The target is a DUF4402 domain-containing protein from Notoacmeibacter sp., with this sequence: MMKTALAFGGLAALLSSCAAQAATGDVPFNGTIAGTCMFVDGTAGTLAIDPLNYQNLTSLAAPGTLKVIATSNGYNISMDTPTLVRPPEDTTPLSSIGGAYHATGATVVNRFNTDAPYALNQGTTNLNIFFFAGKTGMNIFHAGVYDAQITMRCE

The starting design is a 76-residue minibinder: DFDDEDEPKTTYRYKDSDGDKLTITVKGDYMRVIYKEGDDELKFTIPAPPDETEIDIENAKMAFGMEDAEEEVEEN

Predicted structure:
């Protein structure tokens, strides 16, 4: 006597047939970001005099800071030759003027007294920026307001 | 004042892989910084109050690229 009750093996087939498929749809999103580099979040440094002979003026104790963001590789960073605006009574020549920058983050480098470009990596790079100026012999820095400028470039 | 032999001082020495040297001497409220590159030497003194000494040392290391250099410390 063959019983159609053997259709219980069809329960495994029904489980195979009963696997419901949820519909899915892929929605692509596309965008293009133009390449750029930019500086943000700068803070001023502070100049301090060498108190023992008044012949060195530096921002070593309180450097400037700056952040550079490059959206791609292929940019360079550089530091222009520093400038110093001196009070009128400070008439003796500088023996030296220079700067340094210390880069961390996407680009890691220290550059001292150079205007040569350095390759900037994609991402965010943090800069500490230092100013130095010097006099020699009998020449000293005099009382007054001193304003230093260091221009950073990304190109 | 910085040359007063009787005051205690702490000397920090750094040397990079190129043989460039940074020497930082902290004495009283002052810090002497000496950087040597080949035959060239830069030296100066800055104010370094005790509550800012660690920051001032780190700034000098950053300015002269010594943040990864091995440190030697001498206390007198």
């Amino acid at each position: 006597m063959m019983k159609t009750a053997l259709a219980f093996g069809g329960l495994a087939a029904l489980l195979s047939s009963c696997a419901a498929q949820a519909a899915t749809g892929d929605v692509p999103f596309n965008g293009t970001i133009a390449g750029t580099c930019m500086f943000v979040d700068g803070t001023a440094g502070t100049l301090a005099i060498d108190p023992l002979n008044y012949q060195n003026l530096t921002s070593l104790a309180a450097p400037g800071t700056l952040k550079v963001i490059a959206t791609s590789n292929g940019y360079n960073i550089s530091m222009d030759t520093p400038t110093l605006v001196r009070p009128p009574e400070d008439t003796t020549p500088l023996s030296s003027i220079g700067g340094a920058y210390h880069a961390t983050g996407a680009t890691v480098v220290n550059r001292f007294n150079t205007d040569a470009p350095y390759a900037l990596n994609q991402g965010t790079t943090n800069l500490n920026i230092f100013f130095f100026a010097g006099k020699t012999g009998m020449n000293i820095f005099h009382a007054g307001v001193y304003d230093a400028q260091i221009t950073m470039r990304c190109e | 004042d910085f040359d007063d032999e009787d005051e205690p001082k702490t000397t920090y020495r750094y040397k990079d892989s190129d043989g460039d040297k940074l020497t930082i001497t902290v004495k009283g409220d002052y810090m002497r910084v000496i950087y040597k590159e080949g035959d060239d030497e830069l030296k100066f003194t800055i104010p370094a109050p005790p509550d800012e000494t660690e920051i001032d040392i780190e700034n000098a290391k950053m300015a002269f690229g010594m943040e990864d250099a091995e440190e030697e410390v001498e206390e007198n």

All structures and binding outcomes here are computational estimates, and none has been measured.

The binder meets the target mainly through its fourth strand and its helix. On the strand, Phe44 rests against target Asn56, Thr58, Leu60 and Phe132, while Thr45 makes a backbone hydrogen bond to target Asp50. On the helix, Asn59 hydrogen-bonds to a target loop, and Met62, Ala63 and Phe64 cover a patch that includes target Phe112, Phe130 and Phe132. Each candidate is compared with the parent sequence, the best design up to that point.

What happens with Thr45→Ser and Ala63→Ile together?

The candidate ranks worse and has no reliable pose. In the parent, Thr45 touches target Leu52, and Ala63 lies against target Phe130 with a backbone hydrogen bond to target Asn110. Serine removes a methyl group and isoleucine adds branched bulk, so lost packing or crowding could be responsible.

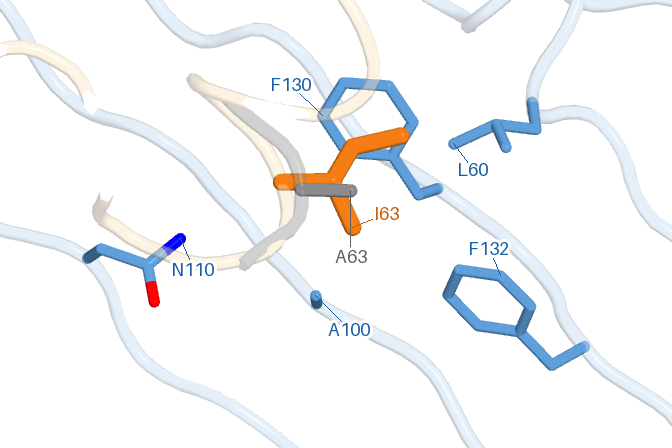
Ala63→Ile overlaid on the parent's pose near target Asn110, Phe130 and Phe132, with the old side chain gray, the new one orange and target residues blue. Here and below, any dashes link polar atoms that lie close in one sampled model; the text counts only contacts that most of the models share.

How does Asp56→Glu fare in the helix?

It is predicted to be deleterious. Asp56 only grazes target Ala61, and the longer acid leaves the binder's placement uncertain. So faint an original contact does not explain the loss.

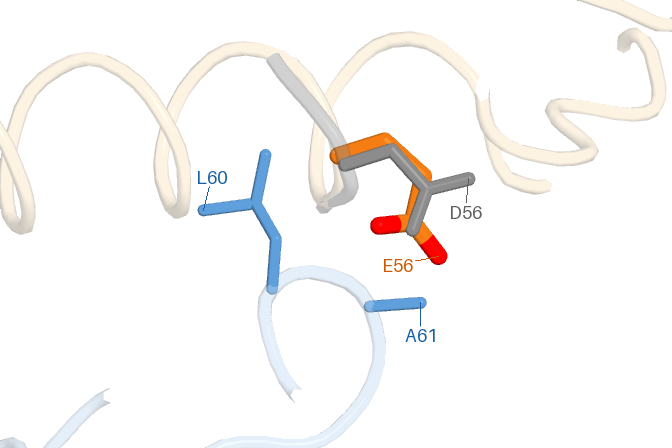
Asp56→Glu beside target Leu60 and Ala61.

What about Tyr30→His with Ala63→Ser?

The calculation disfavors the pair and finds no dependable pose. Tyr30, on the third strand, originally lies against target Pro51. Histidine offers a smaller ring there, while serine brings a hydroxyl toward target Phe130. Both reduce nonpolar character, but their effects cannot be separated.

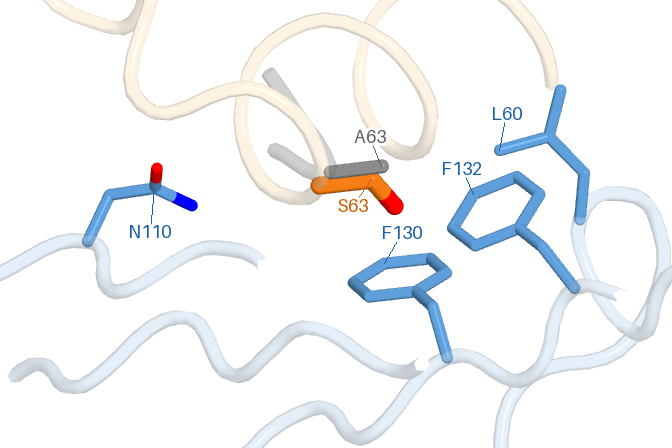
Ala63→Ser superimposed on the parent's pose, near target Asn110, Phe130 and Phe132.

What follows from Phe44→Ile and Phe64→Arg?

This is a poorer predicted binder, with no trustworthy placement. Both original rings touch target Phe132, and Phe64 also meets target Phe112. Branching on the strand may fit badly, or a positive charge may be unwelcome on this aromatic patch.

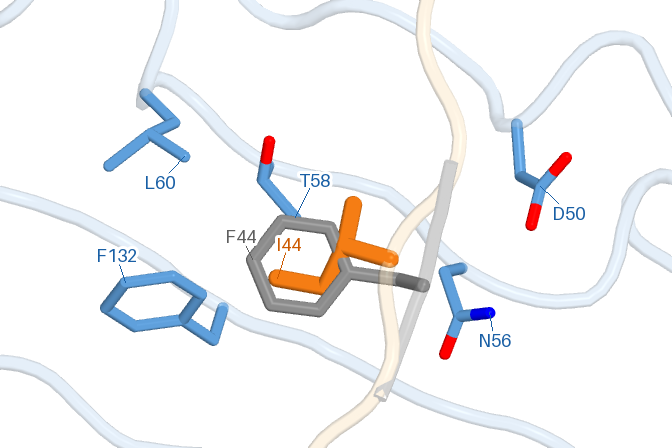
Phe44→Ile overlaid on the parent's pose among target Asn56, Thr58, Leu60 and Phe132.

How does the calculation treat Asn59→Asp?

It ranks the candidate worse and cannot place it with confidence. Asn59 hydrogen-bonds to the backbone of target Leu60 and Ala61 and touches target Pro63. Aspartate has a similar shape but cannot donate a side-chain hydrogen bond, which suggests that this loop needs a donor.

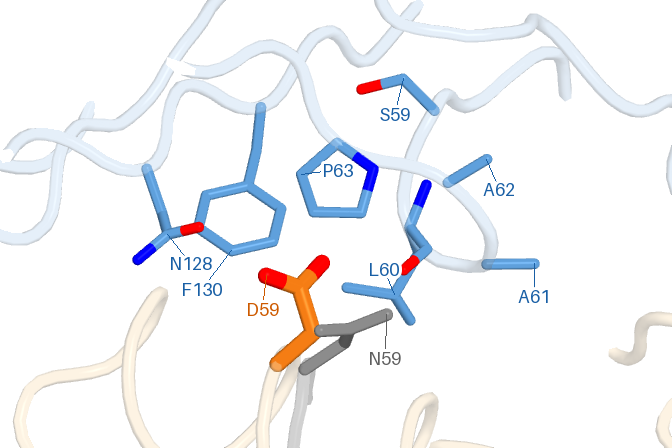
Asn59→Asp superimposed on the parent's pose beside target Leu60, Ala61 and Pro63.

What does Phe44→Met do alone?

The candidate ranks far better and becomes the parent sequence. Methionine keeps the ring's contacts with target Asn56, Thr58 and Phe132 but gives up target Leu60. A flexible nonpolar chain may settle more easily here, although the contacts alone do not account for so large a gain.

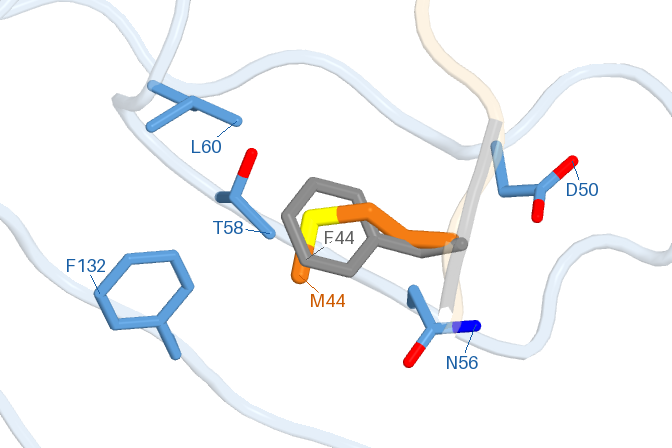
Phe44→Met among target Asn56, Thr58, Leu60 and Phe132.

Where do Pro47→Gly and Glu52→Lys lead?

Together they are predicted to be beneficial, and both are carried forward. Pro47, on the fourth strand, rests on target Pro51, which glycine only brushes, while binder Tyr30 gains contact with target Leu52. Helix position 52 has no consistent target contact before or after. A more flexible backbone or the reversed charge might help, but neither change is tested alone.

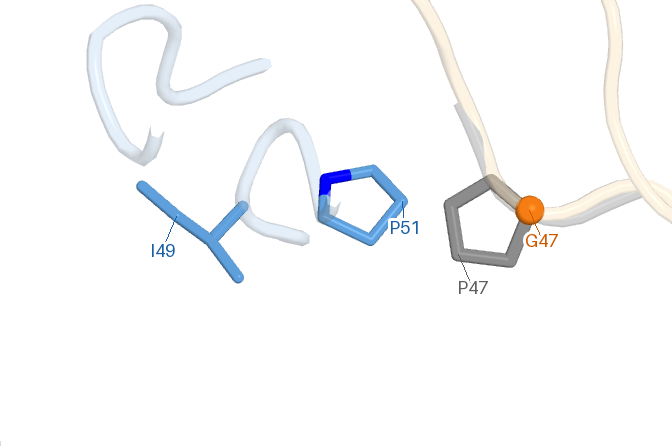
Pro47→Gly near target Ile49 and Pro51.

What is the effect of Ala63→Tyr?

The binder is predicted to bind much more weakly, and its pose becomes uncertain. Alanine sits against target Phe130 while its backbone bonds to target Asn110, so a large ring probably cannot fit at such close range. Limited room would also be consistent with the isoleucine and serine candidates.

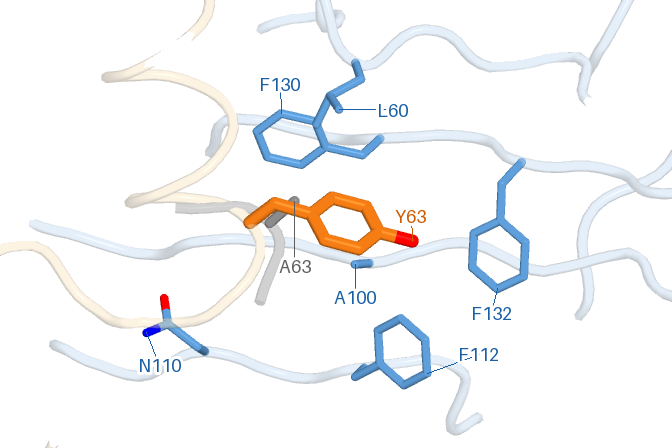
Ala63→Tyr among target Asn110, Phe112, Phe130 and Phe132.

How do Met44→Glu and Met62→Phe perform?

They rank far worse, with no credible pose. Glutamate puts a charge where Met44 touches target Phe132. Phenylalanine puts a rigid ring where Met62 lies along target His102, Asn128 and Phe130. Burying the acid or accommodating the ring could each be costly.

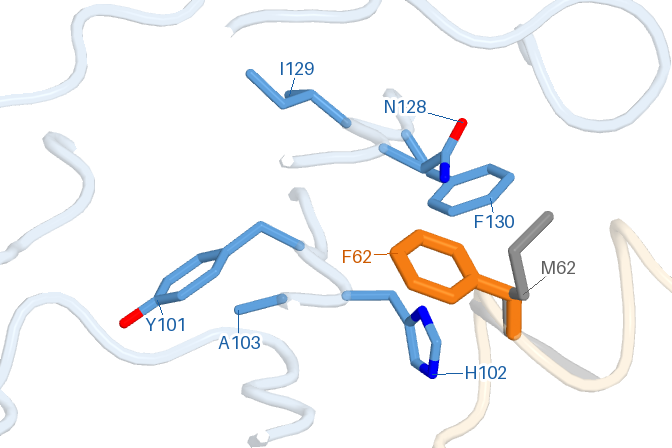
Met62→Phe overlaid on the parent's pose near target His102, Asn128 and Phe130.

What comes of Met44→Phe with Asp56→Tyr?

The result is a better predicted binder and the new parent sequence. Phe44 regains target Leu60, and Tyr56 packs against target Ala61, which aspartate hardly reached. Binder Leu42 picks up target Phe112 and Phe132, and binder Asn59 now packs against target Leu60, though binder Val33 loses its packing there.

Tyrosine plausibly covers the loop better than an acid does, but the gain belongs to the pair. Since methionine earlier outranked phenylalanine, the preference at position 44 may depend on the surrounding sequence.

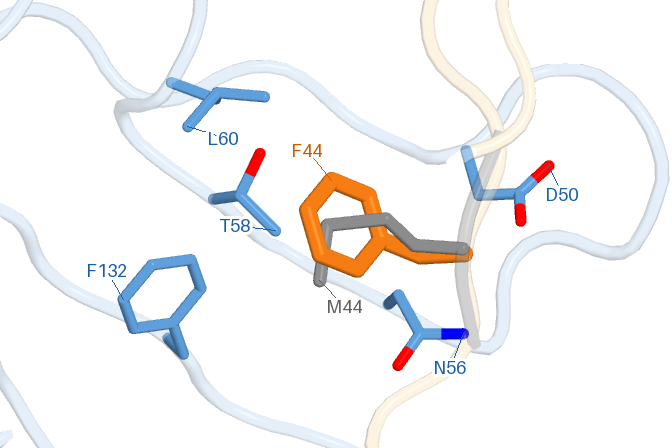
Met44→Phe among target Asn56, Thr58, Leu60 and Phe132.

What do Val33→Phe and Thr45→His bring?

The ranking is about the same, so the parent stays. On the third strand, Phe33 packs against target Leu60, which valine only skims. His45 retains the backbone bond to target Asp50 and the contact with target Leu52, and adds packing and further hydrogen bonding to that aspartate. Binder Leu42 loses target Phe112, however, which may offset the additions.

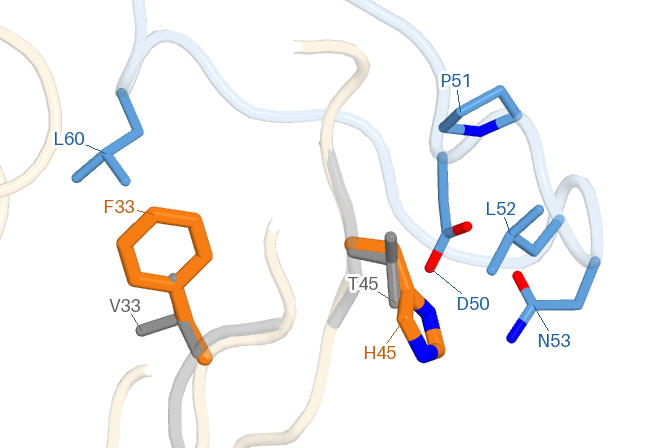
Thr45→His and Val33→Phe with target Asp50, Leu52 and Leu60.

How does Ile46→Leu compare?

It is predicted to be neutral and is not kept. This fourth-strand isoleucine lightly touches target Pro51, Thr58, Leu60 and Ala61, whereas leucine packs more firmly on the latter two. The isomers apparently fill the space about equally well.

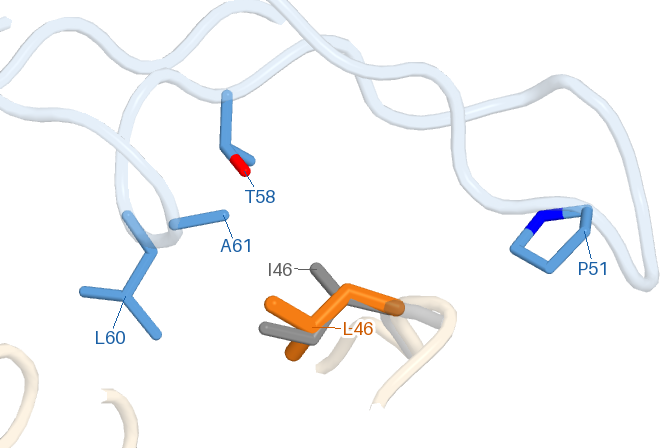
Ile46→Leu near target Pro51, Thr58, Leu60 and Ala61.

What happens when Phe44→Met accompanies Ala63→Asp?

The candidate is strongly disfavored and lacks a reliable pose. Methionine has already served well against target Thr58 and Phe132, so suspicion falls on aspartate, which brings bulk and charge to alanine's place beside target Phe130. That remains an inference, since methionine is not tested alone in this parent.

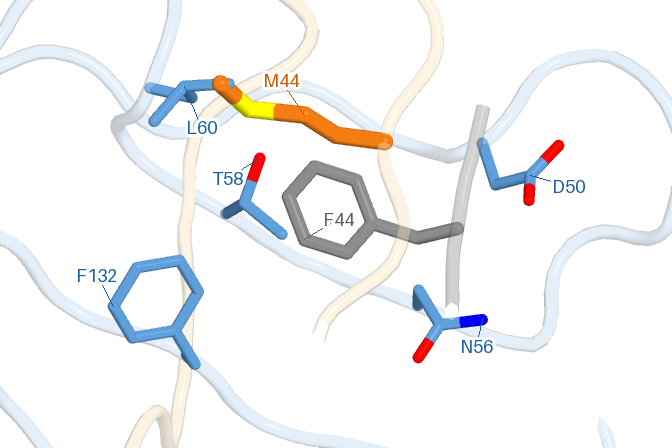
Phe44→Met superimposed on the parent's pose among target Thr58, Leu60 and Phe132.

What does Asn59→Met do at the target loop?

It makes a much poorer predicted binder. Methionine still touches target Pro63 but loses both the packing and the hydrogen bond to target Leu60, and binder Met62 loses target Asn128. As with aspartate, the missing side-chain donor is a likely cause.

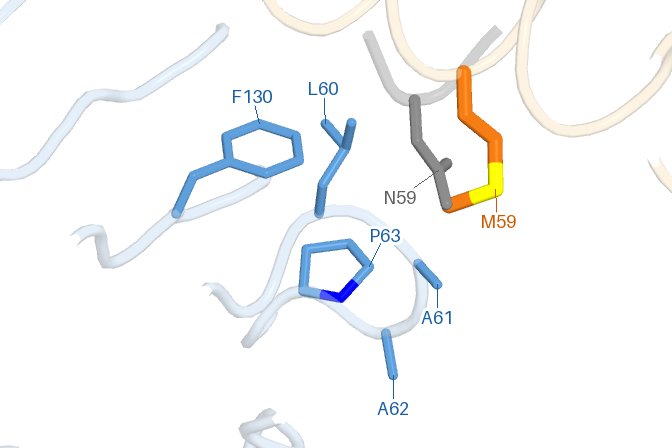
Asn59→Met beside target Leu60, Ala61 and Pro63.

How is Met62→Gln ranked?

It comes out roughly level, and methionine is retained. Glutamine preserves the packing on target His102 and Phe130 and the backbone bond to target Asn110, while a hydrogen bond replaces the packing on target Asn128. This partly polar surface seems to accept either long, flexible side chain.

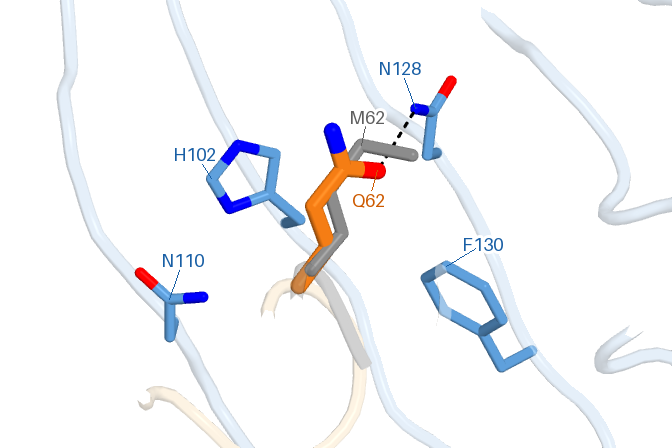
Met62→Gln among target His102, Asn110, Asn128 and Phe130.

What results from Tyr30→His with Glu67→Lys?

Predicted binding is essentially unchanged, and neither change is adopted. His30 keeps target Leu52 but loses target Pro51. In the loop after the helix, Lys67 still touches target His102 without glutamate's hydrogen bond. Both lost interactions appear dispensable here, which hints that serine at position 63 may have mattered more in the earlier His30 candidate.

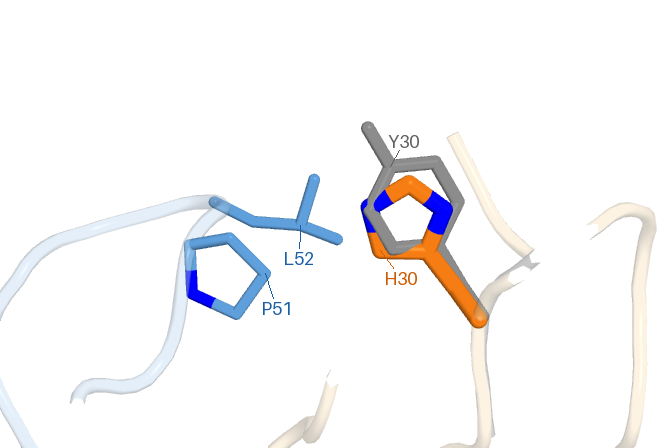
Tyr30→His beside target Pro51 and Leu52.

Which design ranks best overall?

It is the parent carrying Pro47→Gly, Glu52→Lys and Asp56→Tyr, with position 44 back at phenylalanine. It ranks far better than the start and has a confidently predicted interface.

Its sequence is: DFDDEDEPKTTYRYKDSDGDKLTITVKGDYMRVIYKEGDDELKFTIGAPPDKTEIYIENAKMAFGMEDAEEEVEEN

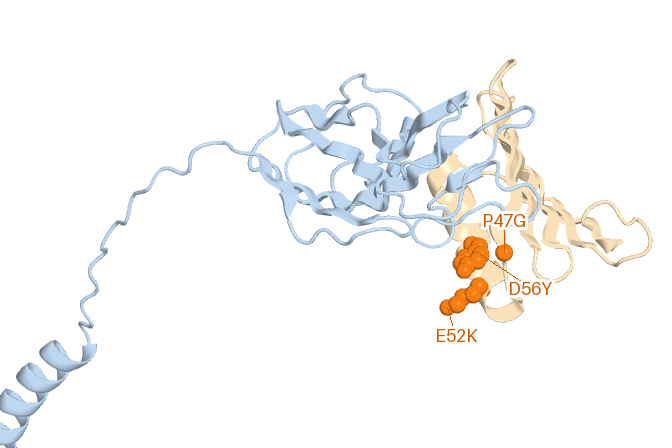
The whole final complex, with the target pale blue, the binder pale orange and side chains that differ from the start shown as orange spheres.

What does this target want from a binder?

The predictions favor nonpolar cover for target Leu60, Phe112, Phe130 and Phe132, supplied by phenylalanine or methionine at binder position 44 together with Leu42, Ala63 and Phe64. Backbone hydrogen bonds from binder Lys43 and Thr45 to target Asn56 and Asp50 hold the strand in the model, and those from Met62 and Ala63 to target Asn110 hold the helix.

The clearest preferences are for the asparagine donor at binder position 59 and the small alanine at 63. Position 62 suits flexible methionine or glutamine. Tyr56, Gly47 and Lys52 are favored as parts of paired changes, while positions 30, 33, 45, 46 and 67 show some latitude.

The calculations argue against bulk at position 63, loss of the donor at 59 and glutamate at 56. With less certainty, because the changes come in pairs, they also disfavor charges at 44, 63 and 64, isoleucine at 44 and a rigid ring at 62.